# Side-chain swaps in a minibinder against a Klebsiella pneumoniae protein-tyrosine-phosphatase

Target phosphatase: MFESILVVCTGNICRSPIGERYMRSVLPNKKIDSAGTGALIDHEADAQAKKIAKMNGLSLEGHLGRQLTPAMARQYDLILVMERIHLEQIGRIAPEVRGKTMLFGHWLNQKDIPDPYKKSDEAFAEVYKLIHQAGQQWLNKLGK

Starting minibinder, 94 residues: SLSRRDRRALREKIRRTLPRFRRVRPRRRGRRPSAAVERFVRVYAEARTLDQRLWTAATFLELTGDDDDPDAVAADAEPAARALASVLDELDAE

The two are predicted to dock like this:
Amino acid sequence: MFESILVVCTGNICRSPIGERYMRSVLPNKKIDSAGTGALIDHEADAQAKKIAKMNGLSLEGHLGRQLTPAMARQYDLILVMERIHLEQIGRIAPEVRGKTMLFGHWLNQKDIPDPYKKSDEAFAEVYKLIHQAGQQWLNKLGK
Amino acid sequence: SLSRRDRRALREKIRRTLPRFRRVRPRRRGRRPSAAVERFVRVYAEARTLDQRLWTAATFLELTGDDDDPDAVAADAEPAARALASVLDELDAE
Repeated sequence: MFESILVVCTGNICRSPIGERYMRSVLPNKKIDSAGTGALIDHEADAQAKKIAKMNGLSLEGHLGRQLTPAMARQYDLILVMERIHLEQIGRIAPEVRGKTMLFGHWLNQKDIPDPYKKSDEAFAEVYKLIHQAGQQWLNKLGK
Repeated sequence: SLSRRDRRALREKIRRTLPRFRRVRPRRRGRRPSAAVERFVRVYAEARTLDQRLWTAATFLELTGDDDDPDAVAADAEPAARALASVLDELDAE
């Protein structure tokens, strides 16, 4: 029974804020937060991420980046990471949580969700679609 | 670390689930196991501590549900069954 979920990418400004806010919107009874493995601490979500999320009815307002730590990771029942490199980074940062760490794209044939940083609006739209599709699968598994 | 309550729940869930993996016949050639089964076998093999093994098993069982496709499980059912049986043995020892 997963009552708390942490969504993780590198910077905690482009991908994991979208994943956090989508998952929170469809699982309102769970604690859902995000963090970065090399976070831009206290930065707002990326402007292009905010734009694509807003176009799809999802607000990233109020998001501030925060650094993943072992203590933080232990507070969550499930950790969802954007890419395989993040699995490796979790193994170094907080090896004790590896067994509860999965790819956000696990149900999309274990797909990495690519980093759209410094890329086109189309790249952000594609990443949003992947996060939305993967999040719908997580809803099916976690929503009952 | 999993709480005492969560360990009890895990033990009961393994007992309900393990026979399903033992009933699947190994005659299913070319069948790809489910993504959840593939992950479980891999991550369990990498676990180095009891706590990591318990969390790996708990995560797997929470996500597979009761309606797993037997054909998807058949190709790797024995490694998953052995891993779950090993977790059960460790839980029974505490």

The site centers on the target's Glu96 to Met102, a stretch that runs from a helix through a loop into a strand. Beside it, the target's Met1, Phe2, Trp107 and Trp138 offer nonpolar surface. The binder's third helix lies across this region, presenting Gln52, Trp55, Thr59, Glu62 and Leu63, while its second helix contributes Arg39 and Val43.

All structures and binding outcomes here are computed predictions, not experimental measurements. Each candidate carries one swap in the binder and is compared with the parent, the best design so far.

## Gln52Glu

Gln52Glu, in the third helix, is predicted to bind better. Both the old amide and the new carboxylate rest against the target's Glu96. The swap preserves side-chain length but brings two acids together, so the contact does not explain the gain. This candidate becomes the parent.

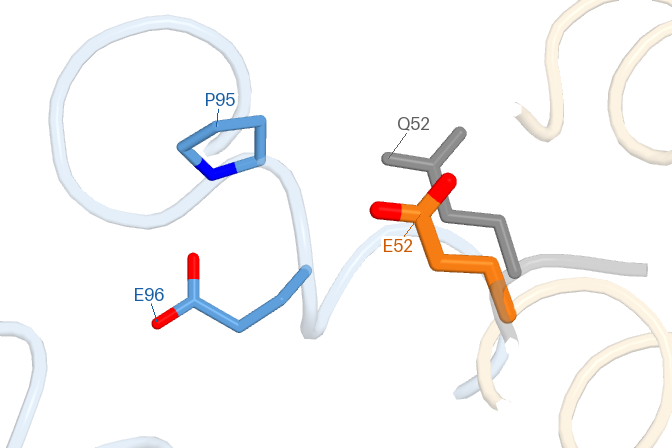
Gln52Glu near the target's Pro95 and Glu96, with the old side chain in gray, the new one in orange and target residues in blue. Only one of the repeated predictions is pictured each time, with dashes for its possible hydrogen bonds; only those that persist from model to model count as bonds in the text.

## Leu63Asn

The calculation strongly disfavors Leu63Asn, farther along the third helix. In the parent, leucine nestles among the target's Phe2, Met102, Trp107 and Trp138; with asparagine, the binder cannot be placed reliably. A polar amide probably pays to shed water here without finding good hydrogen-bond partners. Leu63 stays.

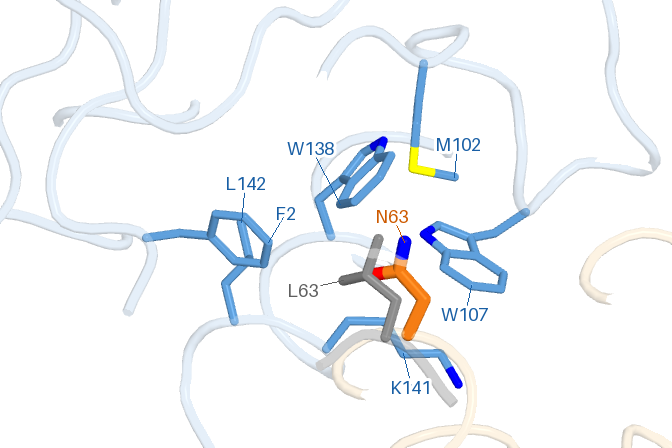
Leu63Asn laid onto the parent's pose, among the target's Phe2, Met102, Trp107 and Trp138.

## Arg39Phe

Arg39Phe, in the second helix, is predicted to bind far more weakly. Arginine hydrogen-bonds to the target backbone at Gly99 and Thr101 and touches Met102, despite the like charge of nearby Arg98. The candidate has no dependable bound structure and is dropped. A rigid, bulky ring may fit poorly against this stretch of backbone.

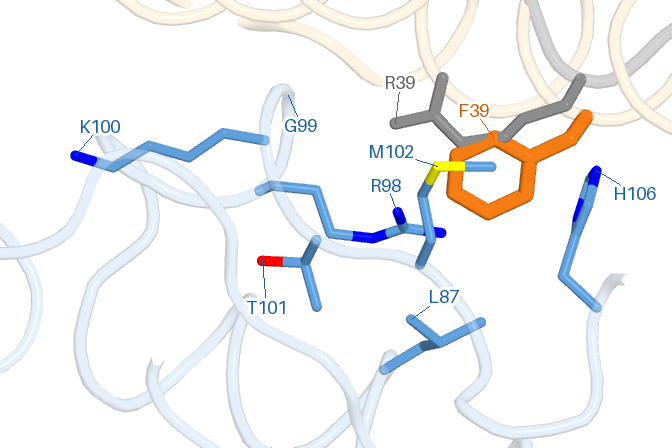
Arg39Phe beside the target's Arg98, Gly99, Thr101 and Met102.

## Glu52Val

The predicted effect of Glu52Val is strongly negative. The parent's glutamate reaches the target's Glu96, whereas the valine candidate yields no trustworthy interface. Valine is shorter and branches close to the backbone, which could cost both reach and helix stability. The parent is kept.

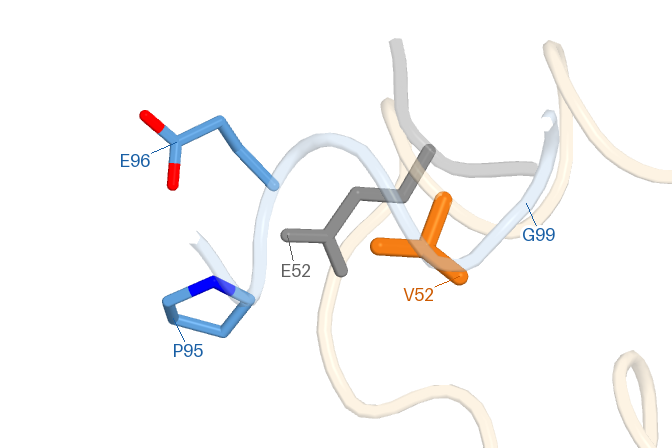
Glu52Val with the target's Pro95, Glu96 and Gly99.

## Thr56Tyr

Thr56Tyr, in the third helix, is predicted to bind much worse. Threonine only grazes the target's Gly99, and tyrosine leaves the binding arrangement uncertain. A light contact need not mean spare room: the helix may pass too close to the target loop to admit a ring. Threonine is retained.

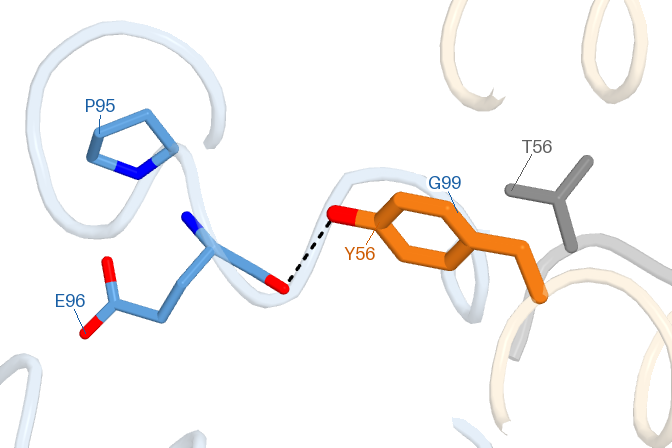
Thr56Tyr near the target's Pro95, Glu96 and Gly99.

## Glu52Asn

Glu52Asn is heavily disfavored by the calculation and is set aside. No reliable complex emerges to show whether the contact with the target's Glu96 survives. Asparagine is the starting glutamine shortened by one methylene, which suggests that polarity alone is insufficient and that length or helix preference matters.

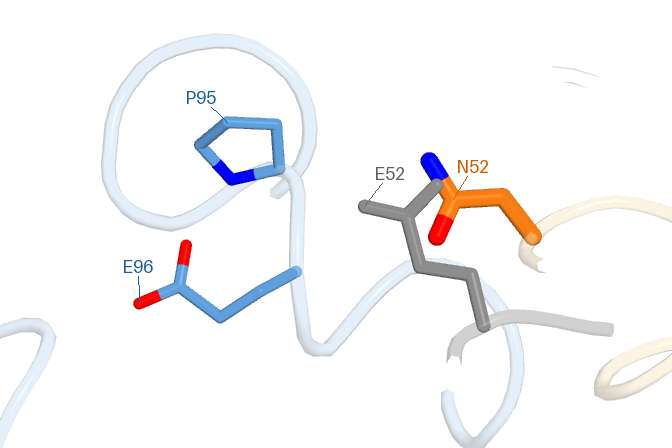
Glu52Asn next to the target's Pro95 and Glu96.

## Glu52Met

With Glu52Met, the design is predicted to bind more weakly. Methionine lies against the target's Arg98 instead of Glu96. The penalty is smaller than for valine or asparagine, consistent with a long, unbranched side chain partly filling the role. Glutamate remains in the parent.

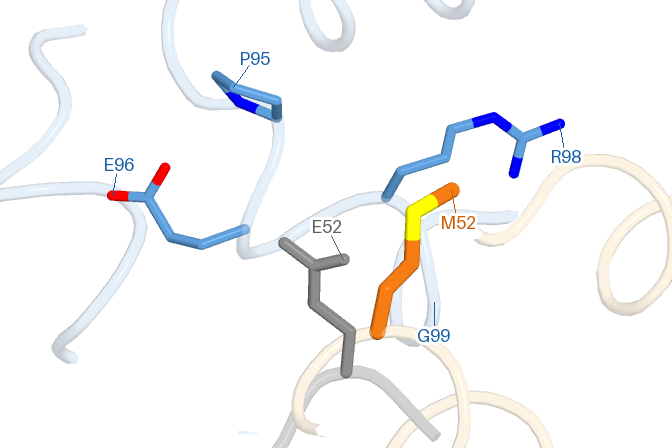
Glu52Met alongside the target's Pro95, Glu96, Arg98 and Gly99.

## Thr56Arg

Thr56Arg is predicted to be very harmful. Where threonine brushes the target's Gly99, arginine gives no well-defined complex. As with tyrosine, crowding is a plausible cause, and the target's Arg98 and Lys100 may add charge repulsion. The swap is discarded.

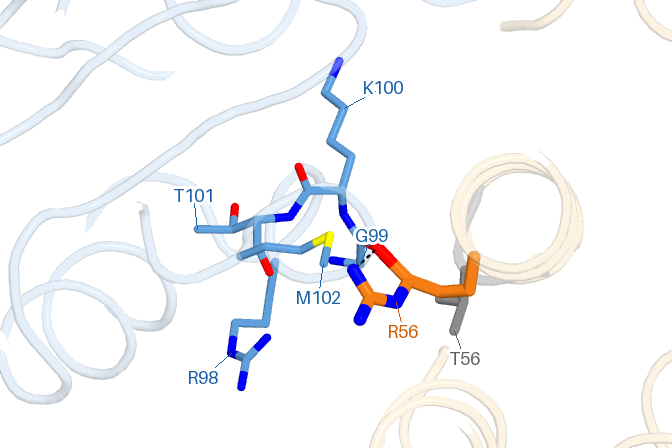
Thr56Arg facing the target segment from Arg98 to Met102.

## Glu62Asp

Glu62Asp, in the third helix, is predicted to bind far worse. Glutamate contacts the target's Phe2 in this parent, but the candidate's placement is too uncertain to assign contacts. Since charge is conserved, aspartate's shorter reach or poorer helix-forming tendency is the likelier cause. The parent stands.

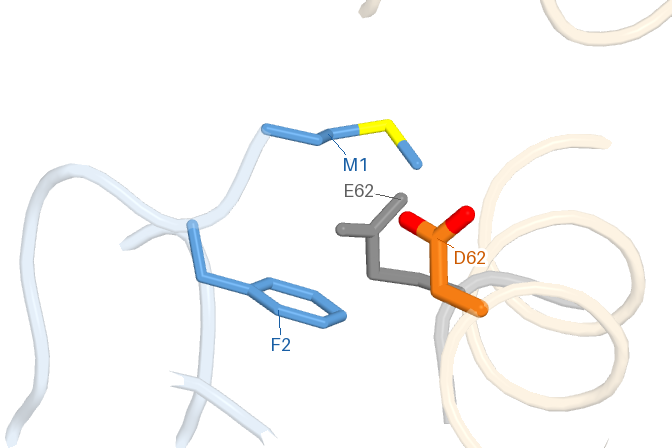
Glu62Asp near the target's Met1 and Phe2.

## Pro19Ala

The calculation favors Pro19Ala, in the first helix. Neither residue makes lasting contact with the target, yet the interface shifts. The binder's Leu2 now meets the target's Met1, Thr59 exchanges the target's Met102 for Lys100, and Leu63 leaves the target's Met102 and Trp107 while gaining Leu78.

Proline lacks the backbone amide hydrogen that a regular helix uses, so alanine may steady the fold and alter how the binder sits. The swap is carried forward.

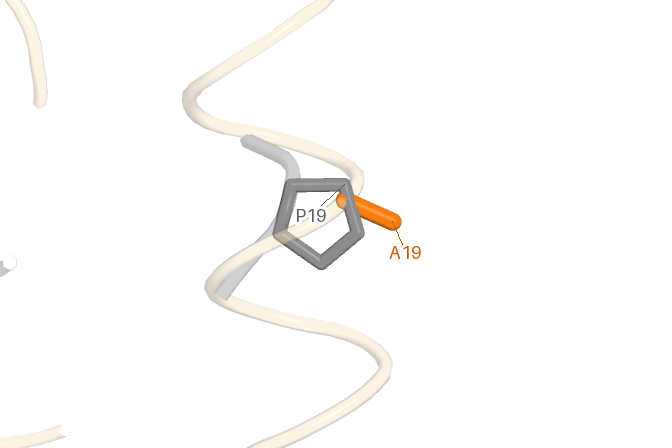
Pro19Ala, with no target residue close enough to be drawn.

## Glu52Lys

Glu52Lys has a large negative predicted effect. Replacing the acid beside the target's Glu96 with a base might seem to offer a salt bridge, but no credible docking results. Repulsion from the target's Arg98 and Lys100 could outweigh that attraction, which would also fit glutamate's advantage over glutamine. Glu52 is kept.

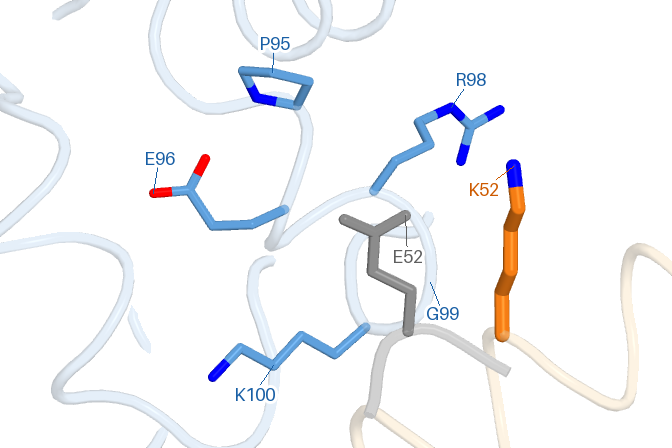
Glu52Lys laid onto the parent's pose, near the target's Glu96, Arg98 and Lys100.

## Glu62Phe

Glu62Phe is predicted to bind more tightly. Glutamate touches the target's Met1 and Phe2 in the current parent, while phenylalanine leans on Met1 alone. Elsewhere, the binder's Ala35 and Arg39 lose touch with the target's Gln110 and Met102, respectively.

An aromatic ring plausibly suits methionine's nonpolar side chain better than a carboxylate does, while supplying the reach that aspartate lacks. This candidate becomes the parent.

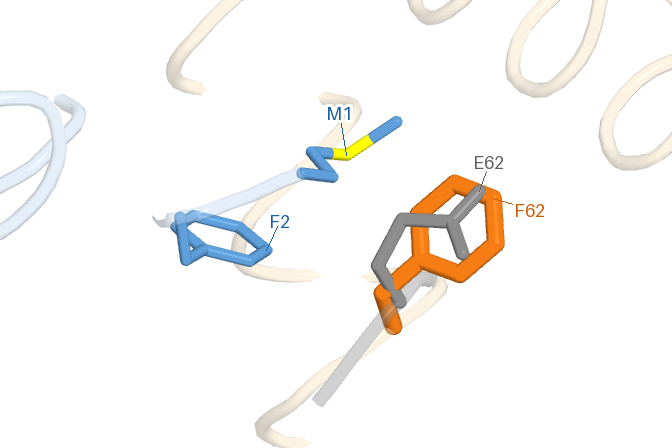
Glu62Phe beside the target's Met1 and Phe2.

## Ala58Asn

Ala58Asn, in the third helix, is predicted to be harmful. Alanine skims the target's Met1 and Phe2, and asparagine presses more fully on Met1. However, the binder's Leu2 loses the target's Met1, and its Trp55 loses Phe2.

Gains elsewhere, including a salt bridge from the binder's Glu46 to the target's Arg98, do not rescue the candidate. The larger, polar side chain may disturb the nonpolar cluster, and alanine stays.

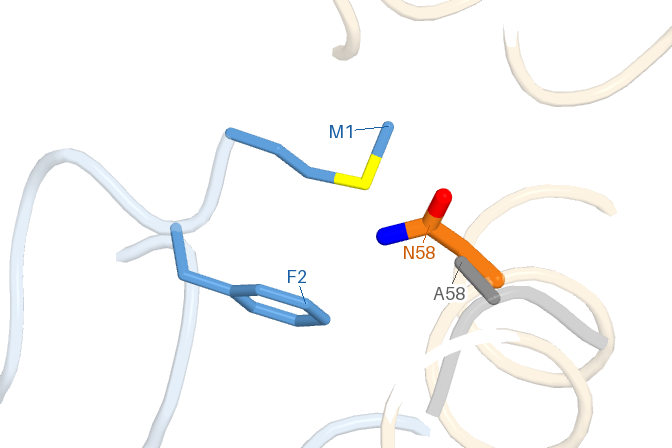
Ala58Asn with the target's Met1 and Phe2.

## Arg39Ala

Arg39Ala is predicted to be harmless, with no clear gain. Alanine has no persistent target contact, giving up both the hydrogen bond to the target's Thr101 backbone and the like-charge approach to Arg98. Among other shifts, the binder's Thr59 regains the target's Met102, and its Asp67 loses a salt bridge to Lys141.

Arginine thus appears dispensable in this parent, suggesting that phenylalanine's earlier penalty comes from the added ring. The parent is unchanged.

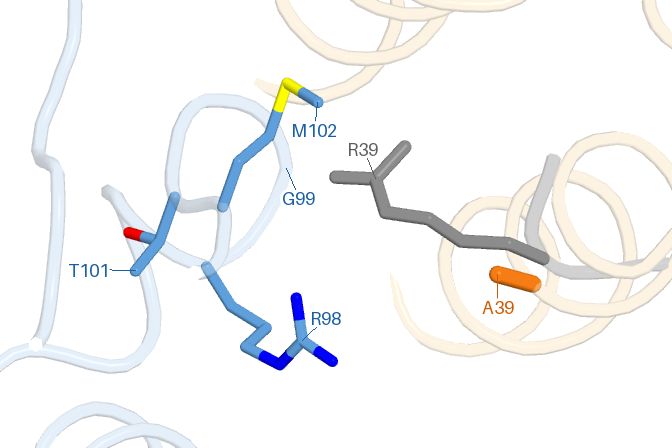
Arg39Ala near the target's Arg98, Gly99, Thr101 and Met102.

## Thr64Asn

Thr64Asn, in the third helix, leaves predicted binding about the same. Threonine sits against the target's Met102 and His106, which asparagine hardly reaches. Meanwhile, the target's Arg98 gains a salt bridge with the binder's Glu46 and is no longer close to the charges of the binder's Arg39 and Arg42. These changes may offset one another, and the swap is not adopted.

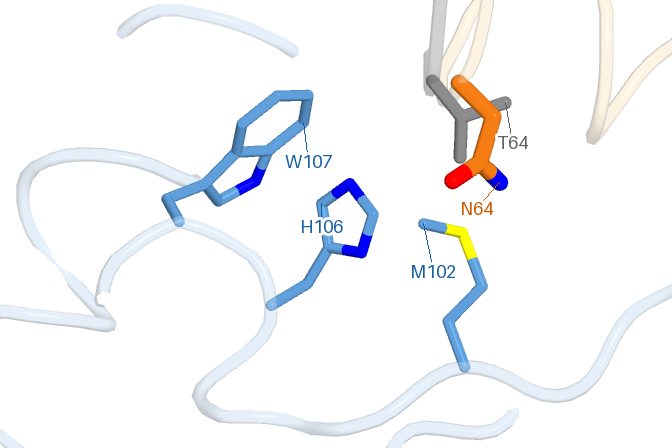
Thr64Asn next to the target's Met102, His106 and Trp107.

## Trp55Tyr

The predicted effect of Trp55Tyr, in the third helix, is neutral. Tryptophan spans the target's Phe2, Asp77 and Lys100. Tyrosine gives up Phe2, keeps the others and adds a hydrogen bond to Asp77, which may compensate for its smaller ring, although contacts also shift elsewhere. The parent retains tryptophan.

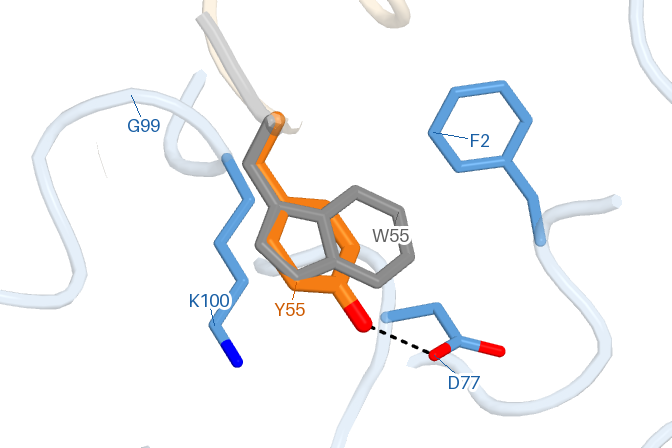
Trp55Tyr among the target's Phe2, Asp77, Gly99 and Lys100.

## Pro19Ala+Gln52Glu+Glu62Phe

The best design overall carries Pro19Ala+Gln52Glu+Glu62Phe. It is predicted to bind far better than the starting minibinder, and its interface is modelled with confidence.

Final sequence: SLSRRDRRALREKIRRTLARFRRVRPRRRGRRPSAAVERFVRVYAEARTLDERLWTAATFLFLTGDDDDPDAVAADAEPAARALASVLDELDAE

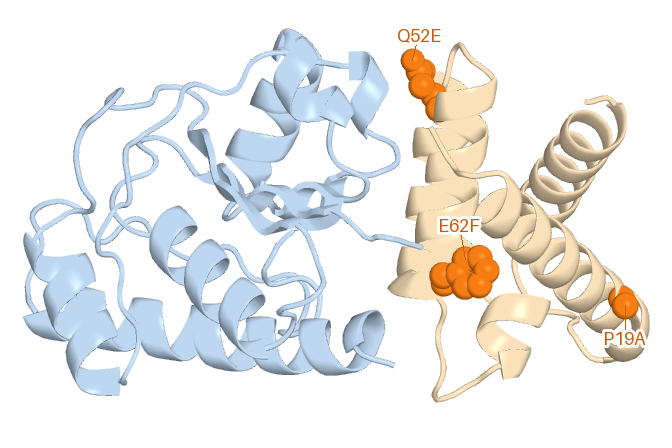
The whole final complex, with the target in pale blue, the binder in pale orange and the side chains that differ from the start as orange spheres.

## What this target wants from a binder

The predictions favor a helix that presents nonpolar side chains to the target's N-terminal patch. In the final design, the binder's Phe62 meets Met1, its Leu63 meets Phe2 and Leu78, and its Trp55 spans Phe2, Asp77 and Lys100, with tyrosine serving about as well. Binder position 52, beside the target's Glu96, does best with glutamate among the residues tried. Away from the interface, alanine is favored over proline at position 19.

The binder's Thr59 hydrogen-bonds to the target's Gly99 backbone, its Val43 touches Arg98, and its Asp67 pairs with Lys141, although no swap tests these positions. Binder position 39 tolerates alanine, and position 64 tolerates asparagine.

The predictions argue against asparagine at binder positions 58 and 63, large side chains at 56, phenylalanine at 39 and aspartate at 62. At 52, they disfavor methionine and, much more strongly, shorter side chains or lysine.